A tyrosine near the C-terminus of the target, a DUF1877 family protein from Verrucomicrobiaceae, lay at the heart of the binding site. The starting design, a 69-residue minibinder, reached it with both a strand and a helix. All structures and changes in binding described here were computed, not measured.

Target: MLFPEDDTEFEAGRYLDIDKSWQIIHFLLTGDALDGDEPLCNAVMGGTEIGDVEVVYGPARFLLPEQVVEVATALTSISEDELWNRFDIEAARKAEIYPQGWTGSETDRSYVLNHFKCLKTYFVDAANAQEPVILYLS

Starting design: QLPSPIVIITMSLRDPFKELFKNLNDDDDLDDEELERAYRRYNRYIRRRLIERVTEILEEEEERKRAAQ

Co-folded model of the target and the binder:
């Protein structure tokens, strides 16, 4: 037990957890498991590394407000149906998209698209408020 | 005056984290509720650290911009 159980002053900012949908969303947006072209790569795995905070699964990254606007604009140009039409079970399998086992079922579709909608909403809200965004693998 | 209005988006590796935590504590008997509490506690700490650090970065950027004018 290394950390206190409660710290309510910590949570004045907004946060979104996209759960285990992060790599499939990134893959559908960019065609790449971890890389890809700006601005869409910056929705999940991009940004500027924050190298001096120890995060277990690699450094966190941040986006400046103007980058957030670019990402929000790009995300709003993609409907949920357009995103899901990119799903290819063999491609996702070959790319070993976490947590693996994506079959394209209706359960997978609902899970992924519900998180995509939240991601889009959070980026649009952050862009409108001229807020930076922090991204990290927890 | 904390925290700044910063949005945090997290991408879960919850299951690998729980296995790592068991291994670091040499305790295979930790139940899932204890593991979930450890995971949440770790993430509260990390989010606080990240907000503090990015706030510093943005303040330093503003100072550099003012000094260059």

That tyrosine was Y136. The binder's strand, residues 7 to 11, ran between target segments R14 to I18 and P132 to S138, making backbone hydrogen bonds to both. The following loop met target W22, while the binder's second helix covered target I50, V53, F62 and Y136. Each trial was built on and compared with the template, the best design so far.

Trial 1 combined I6S, in the loop resting on target P132 and I134, with M11I, where the strand's methionine lay among target I18, W22, V44 and L135 to L137. The pair was predicted to bind worse. S6 hydrogen-bonded to target R14 and E131, but I11 lost target I18 and V44 and the backbone pairing with Y136 and S138. A branch close to the backbone may have fitted this pocket poorly, though I6S could also have contributed.

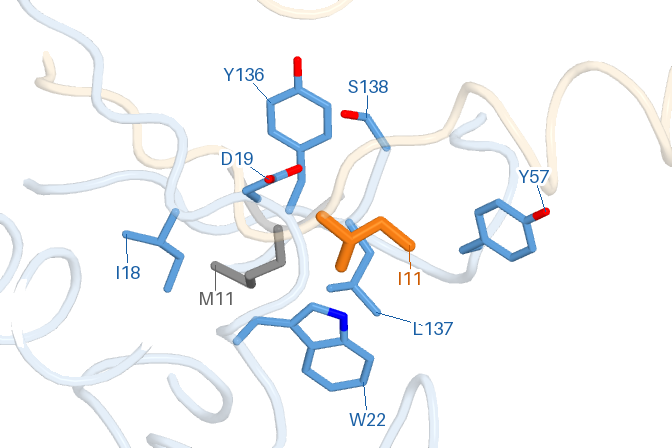
M11I, with the old side chain in gray, the new in orange and target residues including I18, W22 and L137 in blue. Dashes in these pictures mark polar contacts in a single prediction; some don't hold up in repeat predictions, and the text doesn't count them.

Trial 2 made I6Y, again beside target P132 and I134, and R47V, replacing a second-helix arginine that lay against target Y15 and Y136. Predicted binding was worse. Y6 only grazed the target, V47 traded target Y15 for F10, and the binder shifted, losing part of its strand pairing. The aromatic ring may have been hard to seat there.

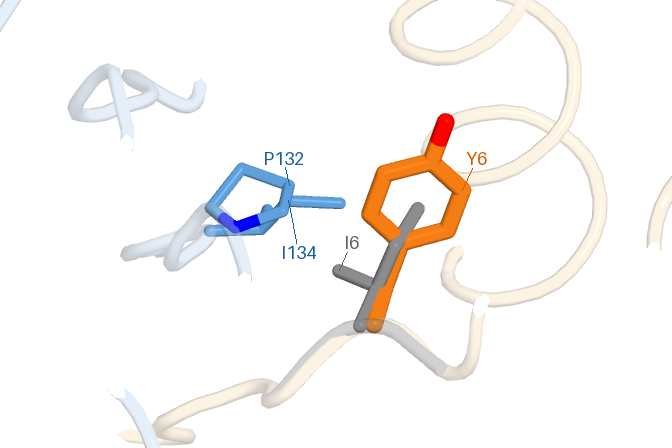
I6Y beside target P132 and I134.

In trial 3, I8E changed a strand residue that touched target I134 and Y136, and R47K changed the arginine on target Y15 and Y136. This design was predicted to bind far worse. E8 formed hydrogen bonds to target Y15 and S138 but sat near the like-charged D17, and its backbone partners moved along to L16 and I18. K47 lost target Y136. A charge at a hydrophobic position plausibly pushed the strand out of register.

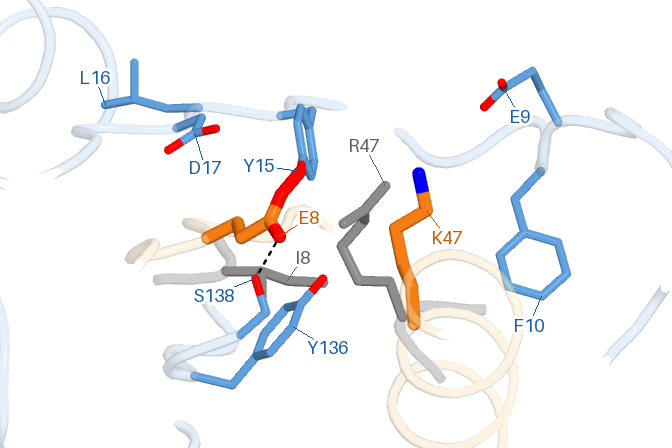
I8E and R47K near target F10, Y15, D17 and Y136, with the old binder laid onto the new pose.

Trial 4 introduced T10Q, where the strand's threonine bonded to target D17 and touched Y136, and R41E, where the second helix met target F3. The result was predicted to bind better and became the template. Q10 kept the backbone pairing and hydrogen-bonded to target Y15 and Y136, while E41 had no lasting contact. The longer amide probably helped by bridging the tyrosines, although neither mutation was tested alone.

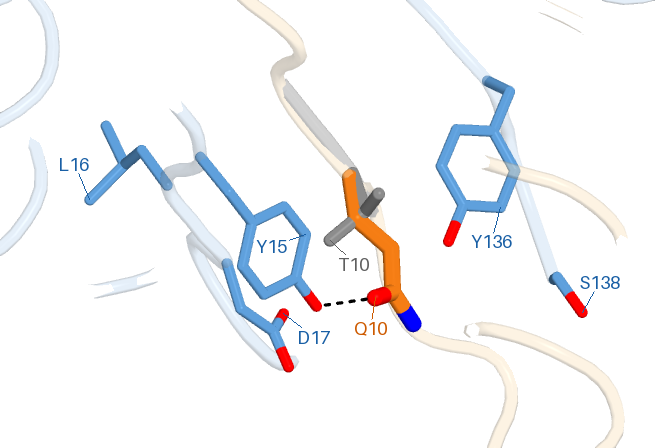
T10Q among target Y15, D17 and Y136.

Trial 5 replaced that glutamine through Q10Y and added R14D in the binder's first helix, where the arginine had brushed target D17 and D19. Binding was predicted to be far worse. Y10 made only glancing contact and lost the backbone bonds to target L16 and I18, and D14 made no stable contact. Ring bulk, an acid introduced near target aspartates, or both could have been responsible.

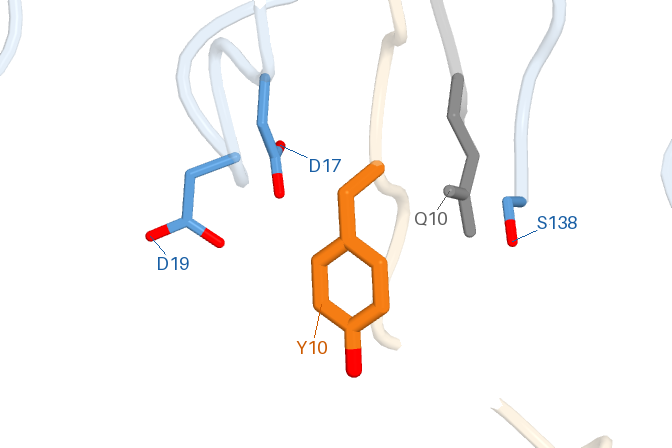
Q10Y near target D17, D19 and S138, with the old binder overlaid on the new pose.

Trial 6 paired I8V, on the strand against target Y15, I134 and Y136, with L13M, in the loop against target W22, Y57, Y98 and L137. The design was predicted to bind better, and both mutations were carried forward. The new side chains kept the same neighbours, while binder R14 gained a salt bridge to target D19. The contacts explained little, but a smaller valine or a flexible methionine among aromatic rings may have eased the fit.

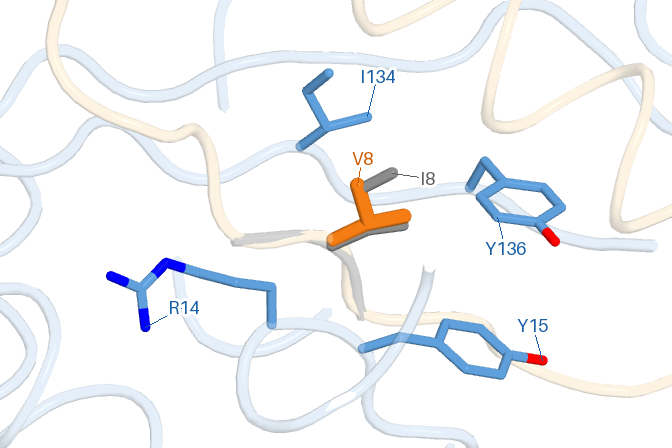
I8V with target R14, Y15, I134 and Y136.

Trial 7 tested M11L in the pocket lined by target I18, W22 and V44, with A38Y at a second-helix position off the interface. Predicted binding was about the same, so the template stayed. L11 kept the backbone pairing and most of methionine's packing, and Y38 found no steady partner. Leucine, which branches farther from the backbone than isoleucine, apparently suited the pocket.

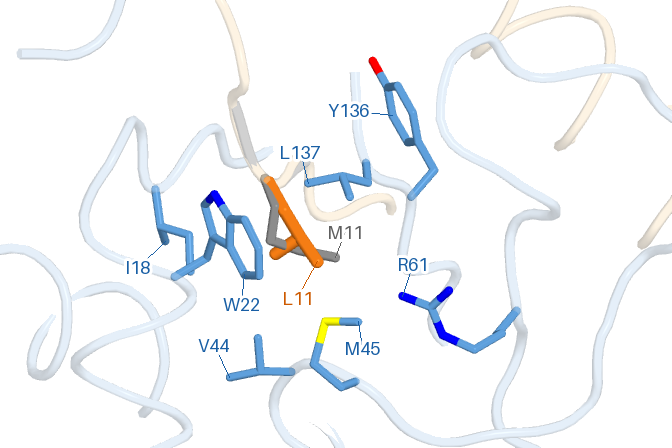
M11L among target I18, W22, V44 and L137.

In trial 8, M11L came with V7A, which shortened a strand residue touching target A126, E131 and V133. The prediction was essentially unchanged. L11 sat as before, and A7 met target Y122 instead while keeping its backbone bonds to P132 and I134. The backbone seemed to matter more than the side chain at position 7.

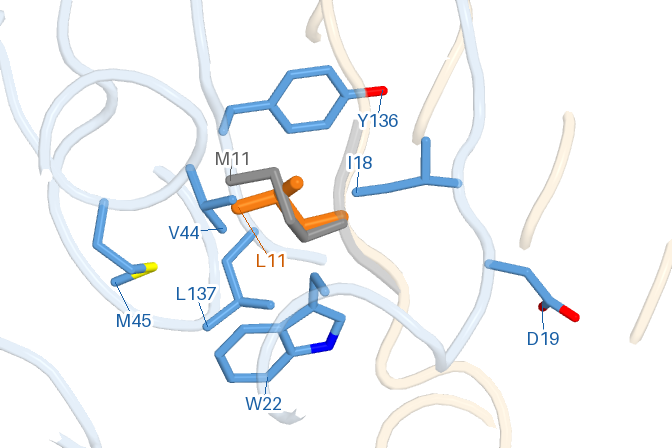
M11L with target I18, W22, V44 and M45.

Trial 9 enlarged adjacent strand residues: I9Y, where isoleucine nestled among target L16, L119, F123, V133 and L135, and Q10W, where glutamine bridged target Y15 and Y136. The variant was predicted to bind far worse. Both retained their backbone pairing, and Y9 even reached the backbone of target A43, but W10 lacked the hydrogen bonds to the tyrosines. That loss, or crowding of a polar ring into a hydrophobic pocket, may have outweighed the added contacts.

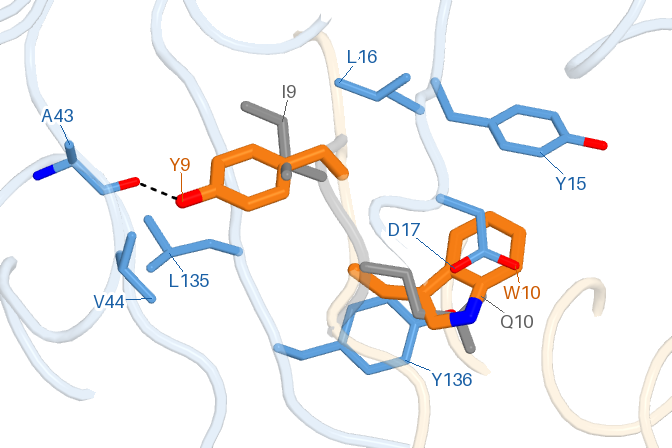
I9Y and Q10W with target Y15, L16, A43 and Y136.

Trial 10 joined M11L, in the pocket by target W22, to R37W, at a second-helix arginine that touched target F3. It was predicted to bind about as well as the template. L11 again filled the pocket and W37 made no persistent contact, suggesting that the touch on F3 was dispensable.

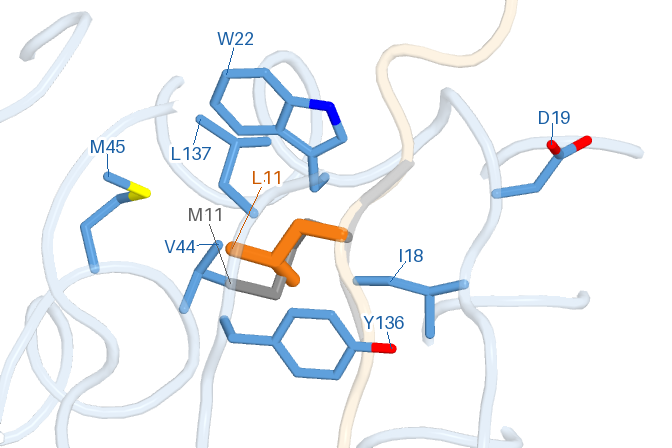
M11L beside target I18, W22 and Y136.

Trial 11 made V8M, on the strand against target Y15, I134 and Y136, and L58K, where the second helix rested on target P132. Far worse binding was predicted. The binder shifted, M8 lost target Y15, and K58 only skimmed P132. Position 8 may have needed a compact, branched side chain, or position 58 a hydrophobic one; the trial could not separate the two.

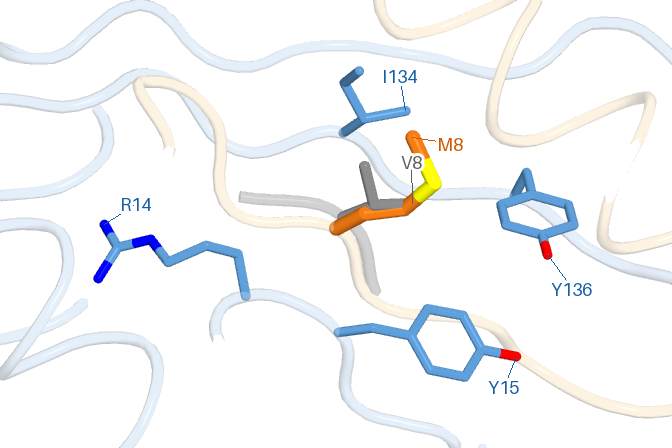
V8M beside target Y15, I134 and Y136.

Trial 12 combined D29N, in a loop off the interface, with R53E, at a second-helix arginine that lay on target I50 and V53 and formed a salt bridge with D52. Predicted binding held level. E53 kept the packing despite facing a like charge, so the salt bridge probably contributed little.

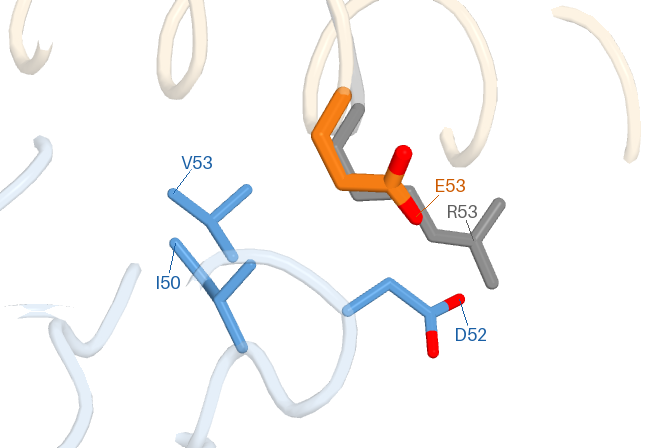
R53E with target I50, D52 and V53.

Trial 13 repeated R53E beside target D52 and added P16K, at a first-helix proline touching target Y98. Again the design was predicted to bind about the same. K16 still met Y98 and made a backbone hydrogen bond to target Y57, while E53 behaved as before. Both positions appeared tolerant when their packing survived.

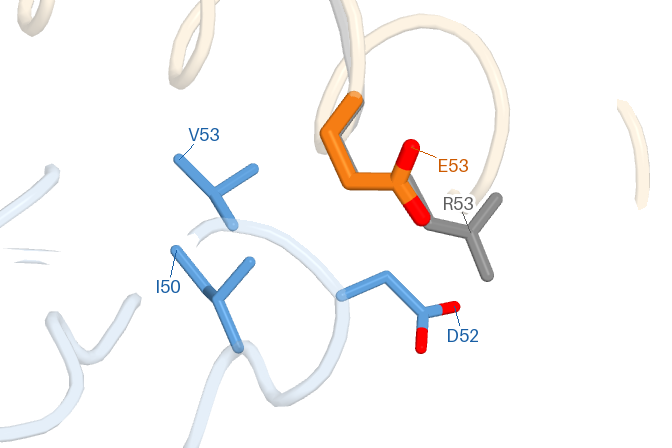
R53E next to target D52, with I50 and V53 also drawn.

Trial 14 placed V7P in the strand, where valine paired with target P132 and I134, and M13R in the loop against target W22, Y57, Y98 and L137. The pair was predicted to bind worse. R13 kept those neighbours, but P7 lost the backbone bond to P132, and binder V8 lost its bond to target R14. Proline has no amide hydrogen to donate, which likely frayed the pairing, though a charge at position 13 may also have cost something.

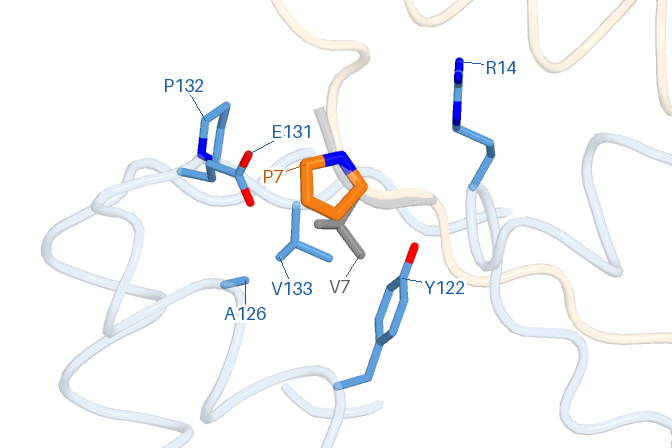
V7P among target R14, Y122, E131 and P132.

Trial 15 brought together V7A, beside target A126, E131 and V133, and P16K, beside target Y98. No clear change in binding was predicted. A7 touched target Y122 and V133, and K16 stayed on Y98. Unlike proline, alanine preserved the bond to target P132, which may explain why it was tolerated.

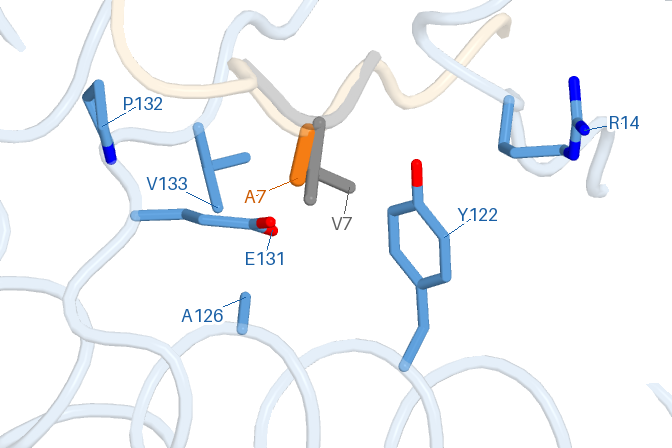
V7A with target Y122, A126, P132 and V133.

Trial 16 coupled V7A, at the same strand site, with Q10H, at the glutamine linking target Y15 and Y136. The design was predicted to bind much like the template, which was retained. A7 stayed paired, and H10 kept its backbone bonds while hydrogen-bonding to target Y15, D17 and S138. A small polar ring could apparently stand in for the amide.

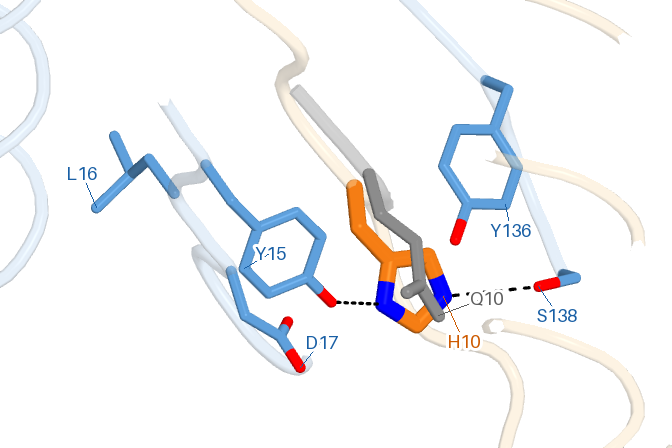
Q10H among target Y15, D17, Y136 and S138.

The best design overall came from trial 6 and carried I8V, T10Q, L13M and R41E. It was predicted to bind far better than the starting design, with a confidently modelled interface.

Final design: QLPSPIVVIQMSMRDPFKELFKNLNDDDDLDDEELERAYREYNRYIRRRLIERVTEILEEEEERKRAAQ

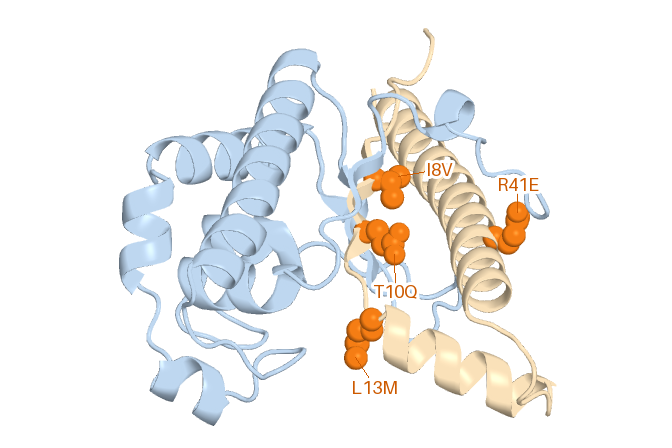
The final complex, with the target in pale blue, the binder in pale orange and the side chains that differ from the start as orange spheres.

The predictions favored a binder strand paired with the target along both edges. On that strand they favored a compact hydrophobic residue such as valine at 8, the original isoleucine at 9, a medium-sized polar residue such as glutamine or histidine at 10, and methionine or leucine at 11, with valine or alanine serving at 7. Methionine at 13 suited the aromatic patch around target W22. In the second helix, binder I46, R47, L50, V54 and L58 covered the neighbouring surface, though their individual contributions were not isolated, while positions 16, 29, 37, 38 and 53 accepted the substitutions tried.

The predictions disfavored designs with proline at 7, glutamate or methionine at 8, large aromatics at 9 or 10, isoleucine at 11, or serine or tyrosine at 6. Each came with a second mutation, so individual blame remained uncertain. The most consistent preference was for side chains that fitted their pockets while leaving the strand's backbone pairing in place.